# Reading a minibinder's interface with a VOC family protein

The starting design is an 81-residue minibinder that lays two helices against its target, a VOC family protein from Leclercia. All structures and outcomes here are computed, and none rests on a binding measurement.

Target sequence: MKKTDCHGCAFRIESQTVPQAHVSLGGVRAGESSFLKENKMMAVTTGVQHIGLAVSKLEESAAFFTRILGWEEVKRREDYPAIFVRDNALTITLWKTQTDDPVEFNRKTNVGLHHLALRVENKADLFQLLEVLKANQIEIEFEPTVIREGPSMHMMCYDPSGIRIEFYYPGQG

Starting binder: SNAGVKPTPARLAAKMRLLRSRFEHVTRLRDRRFLMRQMKRFKKRVKLGGEPALLKELEAVMAKLQAEIEAQEAATGGKDD

This is the structural model for those sequences.
């Protein structure tokens, strides 16, 4: 009956941030990059190149990223079919399921993705995004709530294909 | 599905409020440029929805954003932070 009951808040207990972000509030990214560069240079991987998702409702899932989240469509494959979408930082490749009766997304029974967490840099943006999600009849699991004592907040919804999507505000302190 | 459907006034208004929030918080040139592309696509949706007052409001924000982009380009030589 611990913090694990808070809609994925338990994940955030493990290790919330890289400690010792020396950066002043005004220079966050520069200092962060400096000390993280030393640690990250020892790993063989340096980031996420892209994430591929199998989706049952290809056009609707692509529109979720483009029309709701403001991502850009960068490629289509008509043969699969597939649609590739991108923001400034991440590419998601959306691949239509190859059957008319796909197995539904279910984080509790299916090995694979539990959820996808996308960072929202500003608290106000998180609440305004909630209004866009509601206006588009997106299924919302829970609305913005504080993670533990804060300042982090998050909310959870499902894309049109039922994939579990988290929007995570890490806090500015 | 929303793919081919004329957007409702409620959807357009909610998106406009989100884009304003983004406009007030973006700082890096790369993010401002990306926001401008979002606004250009949204403008097409606003026209499809037949919302002339919202269109005028959006165009005003886009002009402010464009001025900020130009000022930042002059100050940084076009380089992102």
């Amino acid at each position: 009956m611990k913090k694990t009951d808070c809609h994925g808040c338990a994940f955030r207990i493990e290790s919330q941030t890289v400690p010792q972000a020396h950066v002043s509030l005004g220079g966050v990214r520069a200092g962060e990059s400096s000390f993280l560069k030393e640690n990250k240079m020892m790993a063989v991987t340096t980031g996420v190149q892209h994430i591929g998702l199998a989706v049952s409702k290809l056009e609707e899932s692509a529109a979720f990223f483009t029309r709701i989240l403001g991502w850009e469509e960068v490629k289509r494959r008509e043969d699969y079919p597939a649609i590739f979408v991108r923001d400034n930082a991440l590419t998601i490749t959306l691949w239509k399921t190859q059957t008319d009766d796909p197995v539904e997304f279910n984080r509790k029974t299916n090995v694979g993705l539990h959820h996808l967490a996308l960072r929202v840099e500003n608290k106000a943006d998180l609440f305004q995004l909630l209004e866009v999600l509601k206006a588009n009849q997106i299924e919302i699991e829970f609305e913005p709530t504080v993670i533990r004592e804060g300042p982090s907040m998050h909310m959870m919804c499902y894309d049109p294909s039922g994939i579990r999507i988290e929007f995570y505000y890490p806090g500015q302190g | 599905s929303n793919a081919g459907v004329k957007p409702t006034p409620a959807r357009l208004a909610a998106k406009m409020r989100l884009l304003r929030s983004r406009f007030e918080h973006v700082t890096r040139l790369r993010d401002r440029r990306f926001l401008m592309r979002q606004m250009k696509r949204f403008k097409k949706r606003v026209k499809l929805g037949g919302e002339p007052a919202l269109l005028k409001e959006l165009e005003a924000v886009m002009a402010k954003l464009q001025a900020e982009i130009e000022a930042q380009e002059a100050a940084t030589g076009g380089k992102d932070d």

The binder's first helix runs along the target helix carrying Asp125, Glu131 and Val132. Its second helix covers the target's Gly70, Glu72 and Asn88, while its N-terminal loop touches the target's Glu60. Every mutation is in the binder, and each candidate is built on and compared with the incumbent, the best design so far.

## Candidate 1

Problem: If you tried Arg22 to Lys with His25 to Asn, what would you anticipate for binding?

Solution: A large predicted decline, with no reliable placement on the target. In the incumbent's first helix, Arg22 forms a salt bridge with target Asp125 and His25 rests against target Asn122. Lysine keeps the charge but lacks arginine's broad hydrogen-bonding group, and asparagine lacks histidine's ring. Either loss could matter.

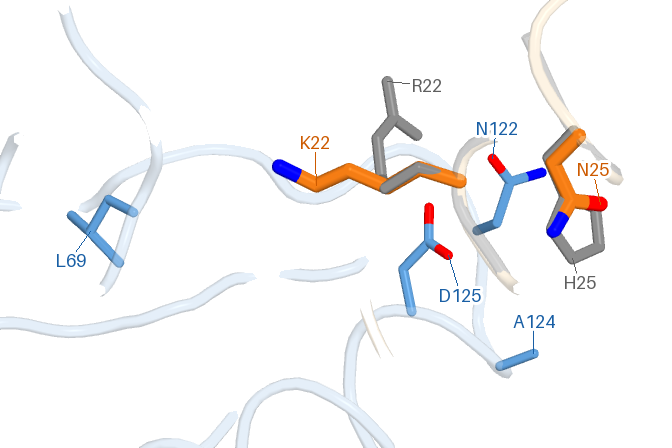
Arg22 to Lys and His25 to Asn, overlaid on the earlier pose near Asn122 and Asp125, with old side chains gray, new ones orange and target residues blue. Only one of the repeated predictions is pictured each time, with dashes for its possible hydrogen bonds; the discussion ignores those that don't recur across predictions.

## Candidate 2

Problem: Does Ala10 to Glu with Phe34 to Asn make the binder stick better?

Solution: No, predicted binding is much worse, and the pose becomes uncertain. Ala10 only grazes target Ala135, whereas Phe34, in the second helix, lies against target Gly70, Glu72 and Asn88. Losing that ring is the likelier cause, though the pairing prevents proof.

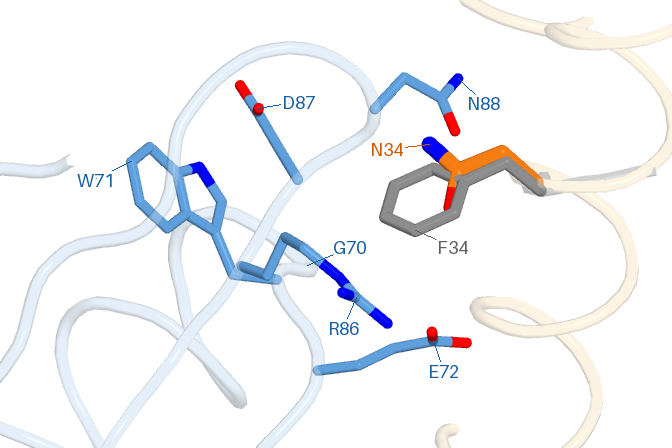
Phe34 to Asn, overlaid on the earlier pose near target Gly70, Glu72 and Asn88.

## Candidate 3

Problem: Identify the impact of Arg41 to Leu on binding strength.

Solution: Predicted strength decreases sharply, and no dependable pose remains. From the second helix, Arg41 hydrogen-bonds to the backbone of target Gly70 and Trp71 and pairs with Glu72. Leucine's side chain can do neither, which probably explains the loss.

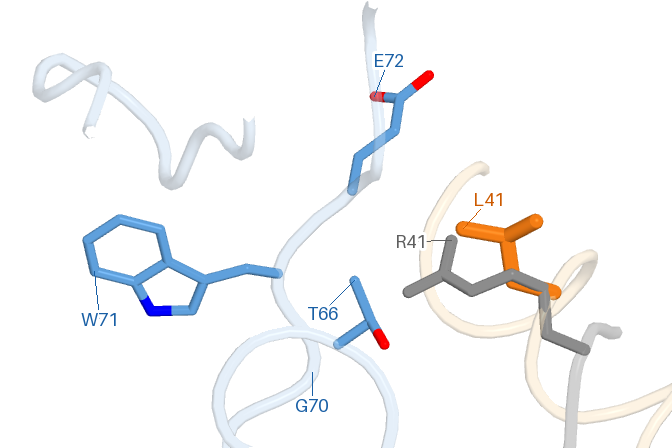
Arg41 to Leu beside target Gly70, Trp71 and Glu72.

## Candidate 4

Problem: Is binding preserved, improved or reduced following Val5 to Glu with Arg11 to Lys?

Solution: Improved, by prediction, and this candidate becomes the incumbent. Loop position 5 has no lasting target contact either way. Lys11 still lies against target Ala135 and Asn136 but lacks arginine's hydrogen bonds to Gln137 and the Ala135 backbone. The contacts do not explain the gain.

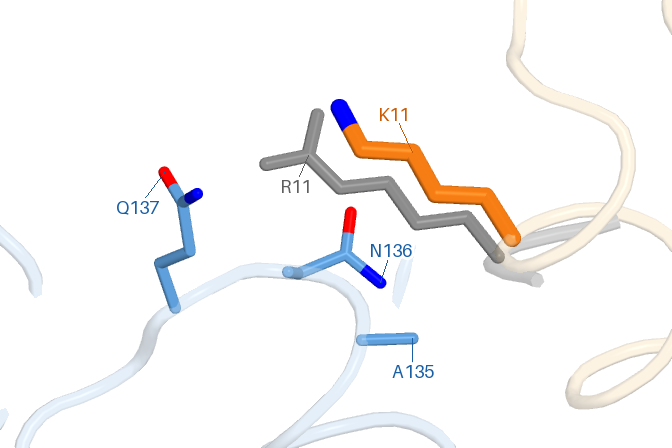
Arg11 to Lys beside target Ala135, Asn136 and Gln137.

## Candidate 5

Problem: Does binding get worse or better with Arg17 to Tyr and Arg37 to Asn?

Solution: Much worse, most likely, as the model cannot settle on a pose. Arg17 in the first helix pairs with target Glu131, and Arg37 in the second with target Glu72. Neutral replacements would give up a salt bridge on each helix.

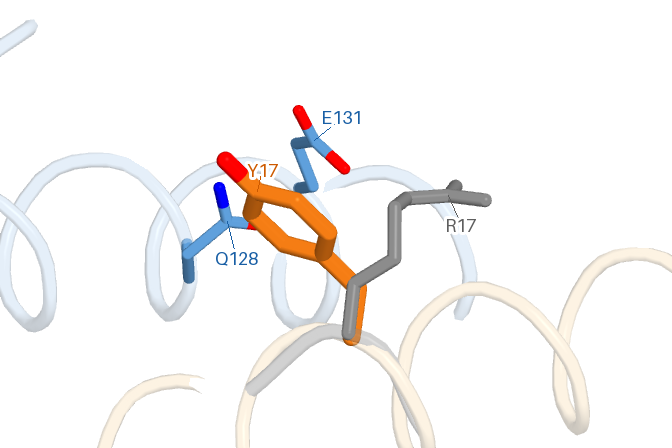
Arg17 to Tyr, overlaid on the earlier pose near target Gln128 and Glu131.

## Candidate 6

Problem: A colleague thinks Ser21 to Asn binds more poorly than the incumbent. Is that true?

Solution: Yes, the prediction agrees. Asn21 keeps serine's hydrogen bond to target Asp125 and adds contact with Ala124, so no lost contact accounts for the decline. Perhaps the larger amide fits less comfortably between the helices.

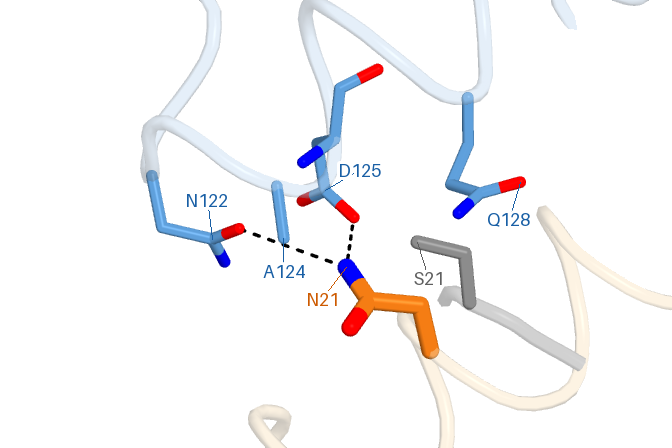
Ser21 to Asn beside target Ala124 and Asp125.

## Candidate 7

Problem: What would you anticipate from Arg17 to Gln with Arg37 to Lys?

Solution: A steep predicted decline, without a trustworthy pose. Lysine could in principle still pair with target Glu72, but glutamine cannot replace the salt bridge to target Glu131. Keeping the charge at 37 is not enough in this combination.

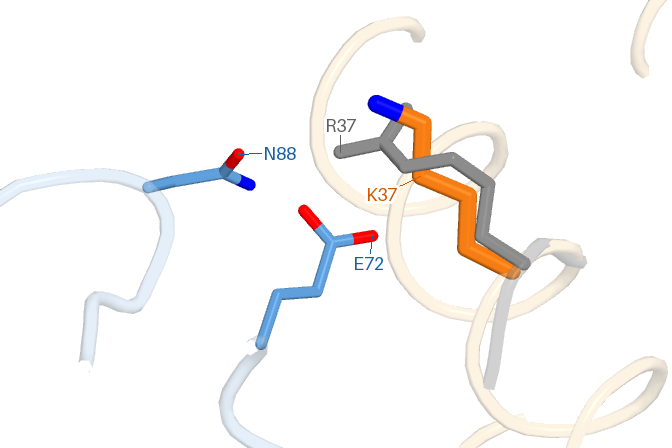
Arg37 to Lys, overlaid on the earlier pose near target Glu72 and Asn88.

## Candidate 8

Problem: Does Asn2 to Leu make the binder stick better?

Solution: Yes, predicted binding improves, and the mutation is carried forward. Asn2, in the N-terminal loop, has no stable hold on the target. Leu2 nestles against target Ala63, Phe64, Ile68 and Asn136, and its backbone hydrogen-bonds to Glu60 and Arg67. The binder's Ala3 also gains contact with target Glu59 and Glu60. Leucine appears to anchor the loop in a largely hydrophobic pocket.

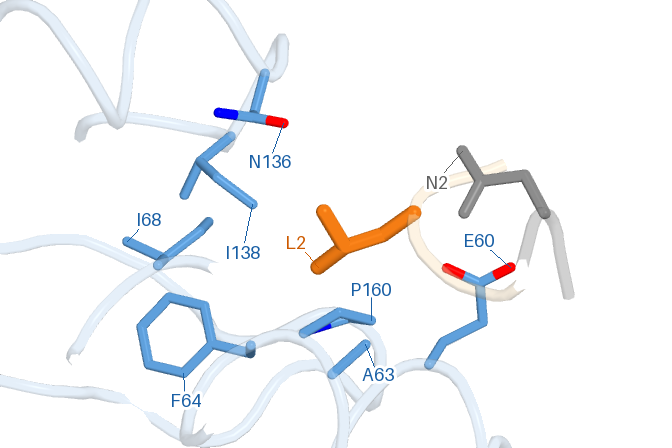
Asn2 to Leu near target Ala63, Phe64 and Ile68, with the old binder overlaid on the new pose.

## Candidate 9

Problem: Identify the impact of Leu2 to Val with Asp31 to Ser.

Solution: Computed binding strength falls a long way. Val2 keeps target Ala63, Ile68 and the backbone bond to Arg67, but loses Phe64, Asn136 and the bond to Glu60. In the second helix, Ser31 gives up aspartate's hydrogen bond to target Asn88. Both replacements may simply be too short.

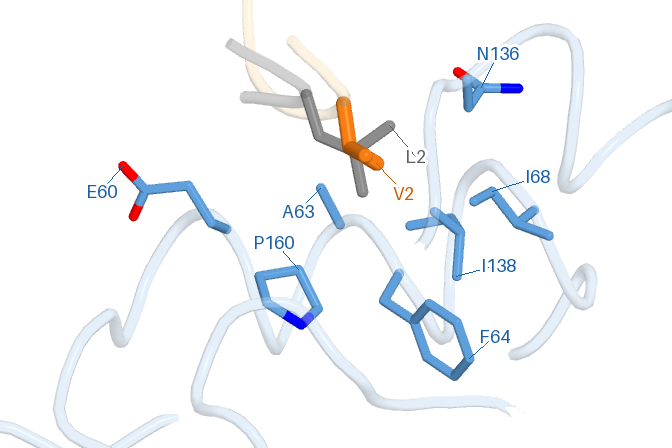
Leu2 to Val beside target Ala63, Phe64, Ile68 and Asn136.

## Candidate 10

Problem: Is binding preserved, improved or reduced following Ser1 to Tyr with Arg37 to Met?

Solution: Greatly reduced in the prediction. Tyr1 touches target Glu60 without serine's hydrogen bond, and uncharged Met37 loses the salt bridge to target Glu72. The binder's Arg30 also leaves target Asn88, and its Phe34 leaves Gly70 and Glu72, suggesting that the second helix loosens.

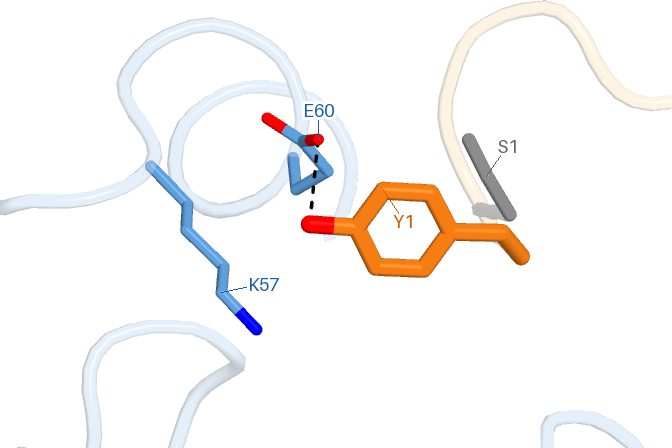
Ser1 to Tyr beside target Lys57 and Glu60.

## Candidate 11

Problem: Does binding get worse or better with Ala3 to Val and Arg22 to Leu?

Solution: Far worse, the model suggests, with no convincing pose. Ala3 sits against target Glu59 and Glu60, while Arg22 bonds to target Asn122 and Asp125. Leucine cannot serve those polar partners. Both candidates that replace Arg22 fare badly, though each carries another mutation.

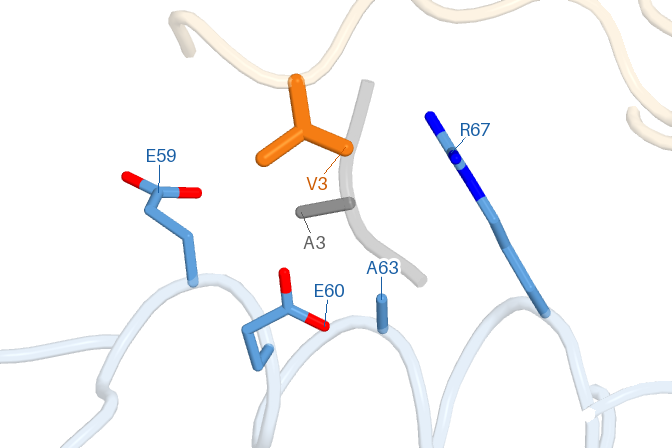
Ala3 to Val, overlaid on the earlier pose near target Glu59 and Glu60.

## Candidate 12

Problem: Is a colleague justified in thinking that Ala3 to Met binds more poorly?

Solution: No, predicted binding is comparable, and the incumbent stays. Met3 still rests on target Glu59 and Glu60, although the hydrogen bonds to Glu60 from its backbone and from the binder's Ser1 disappear. This position seems to have room for a flexible side chain without rewarding it.

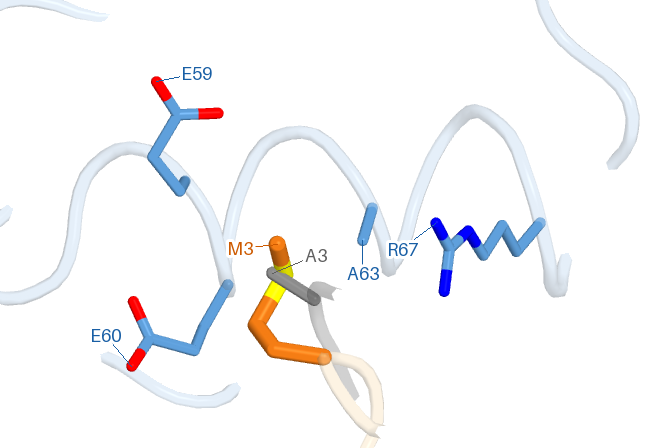
Ala3 to Met beside target Glu59 and Glu60.

## Candidate 13

Problem: What outcome would you anticipate for Arg17 to Ser with Gln38 to Ile?

Solution: A large decline in modelled binding. Ser17 loses the salt bridge to target Glu131 and only brushes Gln128. Ile38 touches target Gly70 as glutamine does, but the binder's Phe34 loses that contact and Ser1 loses its bond to target Glu60. Leu18 newly touches target Asp125. The missing charge is a plausible cause, as is branched isoleucine displacing its neighbor.

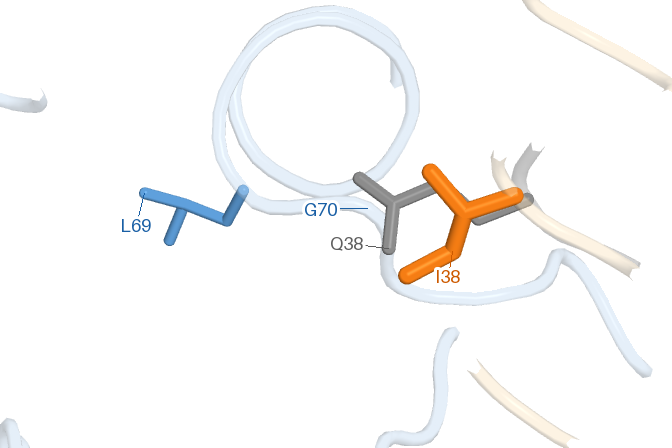
Gln38 to Ile beside target Leu69 and Gly70.

## Candidate 14

Problem: Does Arg17 to Tyr with Arg37 to Glu make the binder stick better?

Solution: No, binding is predicted to be much worse, and the binder has no clear placement. Neither replacement can keep its salt bridge, to target Glu131 or Glu72, and Glu37 would set a negative charge beside the latter, inviting repulsion.

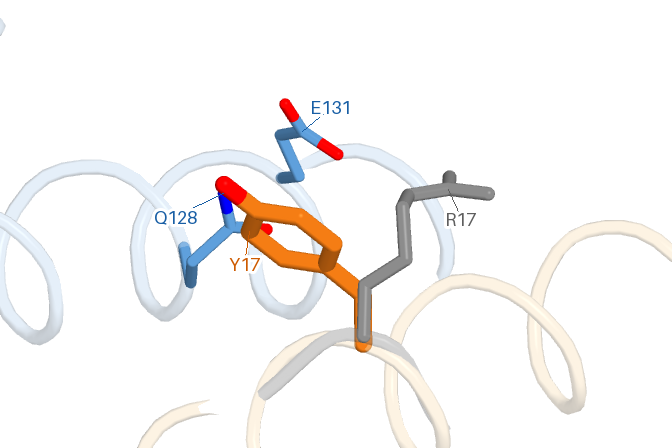
Arg17 to Tyr, overlaid on the earlier pose beside target Gln128 and Glu131.

## Candidate 15

Problem: Identify the impact of Ala3 to Phe with Phe34 to Val.

Solution: Predicted strength drops heavily, leaving the pose in doubt. The incumbent's Phe34 spans target Gly70, Trp71, Glu72, Asp87 and Asn88, a surface valine could hardly cover. Since position 3 tolerates methionine, suspicion falls on 34, though a rigid ring beside target Glu59 and Glu60 may also hurt.

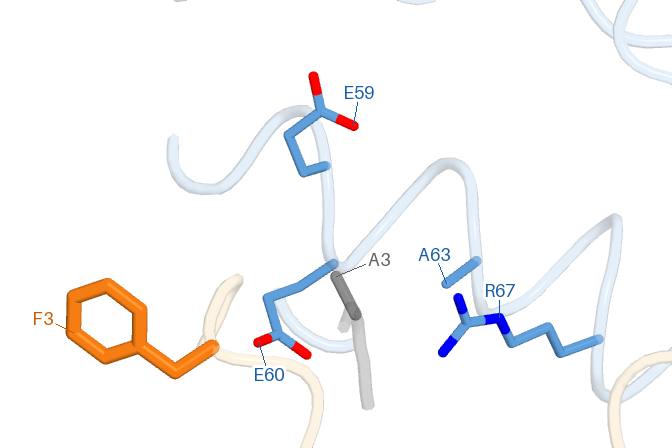
Ala3 to Phe, overlaid on the earlier pose near target Glu59 and Glu60.

## Candidate 16

Problem: Is binding preserved, improved or reduced following Ala14 to Met?

Solution: Sharply reduced, as computed. Ala14 faces target Glu131 and Val132 from the first helix, and methionine keeps both while adding Ala135. More contact need not mean a better fit: the long side chain probably crowds closely spaced helices.

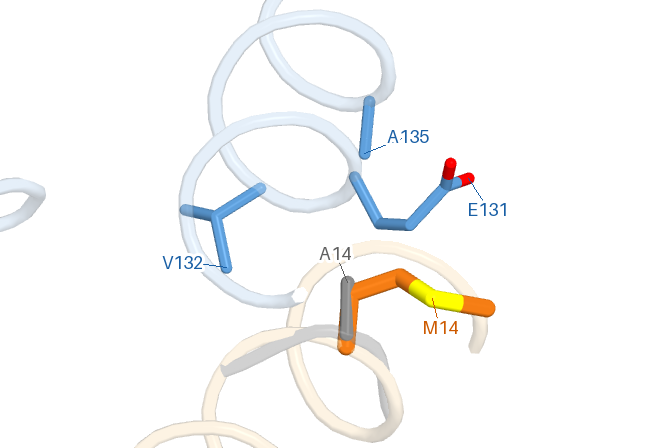
Ala14 to Met beside target Glu131, Val132 and Ala135.

## Candidate 17

Problem: Does binding get worse or better with Lys11 to Gln and Lys15 to Gln?

Solution: Better, by prediction, making this the new incumbent. Gln11 keeps lysine's contacts and adds a hydrogen bond to target Asn136. Gln15 trades bonds to the backbone of target Arg67 and Ile68 for contact with Val132. The binder's Gly4 gains a backbone bond to target Arg67 and Leu18 reaches Asp125, while Ser1 releases Glu60. Less positive charge near target Arg67 may help, but neither mutation can be credited alone.

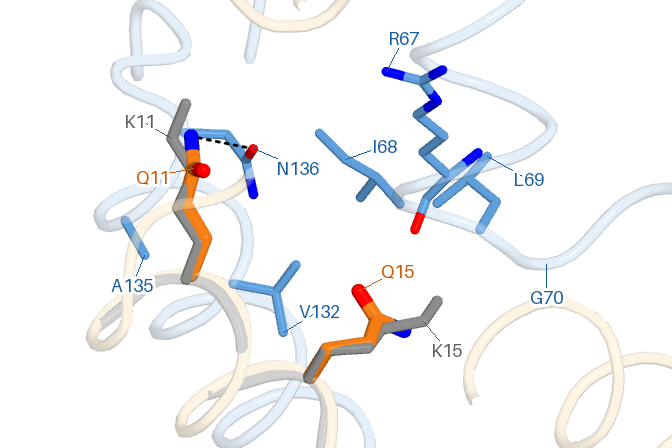
Lys11 to Gln and Lys15 to Gln near target Arg67, Val132 and Asn136.

## Candidate 18

Problem: A colleague thinks Gln11 to Arg with Arg30 to Lys binds more poorly. Is that true?

Solution: No, expected binding is about the same, so the incumbent stays. Arg11 keeps glutamine's contacts and adds a bond to the target's Ala135 backbone. Lys30 still touches target Asn88 and adds a backbone bond there. The binder's first three residues also gain bonds to target Glu60, yet these additions bring no evident benefit.

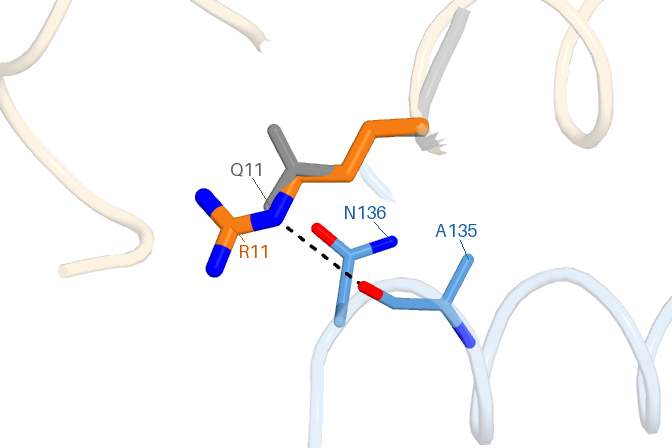
Gln11 to Arg beside target Ala135 and Asn136.

## What this target wants

The best design is candidate 17, predicted to bind far better than the start and with a confidently modelled interface. It carries Asn2 to Leu, Val5 to Glu, Arg11 to Gln and Lys15 to Gln.

Final binder: SLAGEKPTPAQLAAQMRLLRSRFEHVTRLRDRRFLMRQMKRFKKRVKLGGEPALLKELEAVMAKLQAEIEAQEAATGGKDD

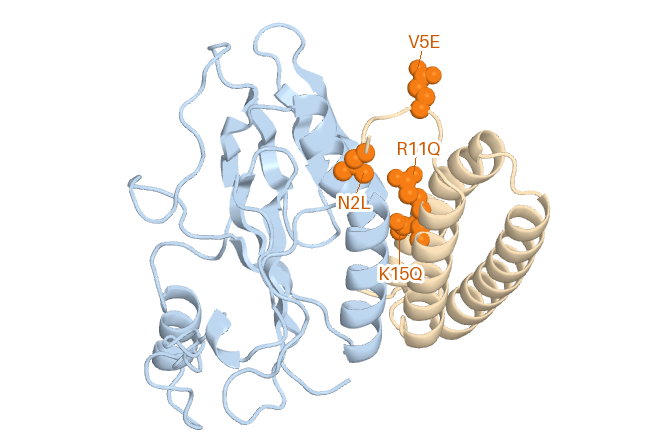
The final complex, with the target pale blue, the binder pale orange and side chains that differ from the start as orange spheres.

The predictions favor a leucine at binder position 2, filling the pocket by target Phe64 and Ile68. Along the first helix, they favor small residues at 14 and 21 and glutamines at 11 and 15, though 11 seems tolerant. Leu18, never varied, lies against target Leu129 and Val132, while Arg22 pairs with Asp125.

On the second helix, they favor Arg41 and Arg37 beside target Glu72, an aromatic ring at 34, and Asp31 bonded to target Asn88. Only Arg41 is tested alone, so the case for the others, as for Arg22, is less certain. Arg17 also looks worth keeping, since every pair that replaces it fares badly, although its salt bridge is not among the final design's contacts.

The changes to avoid, on these predictions, are enlarging 14 or 21, shrinking 2 or 34, and removing the arginines that face the target's acidic residues.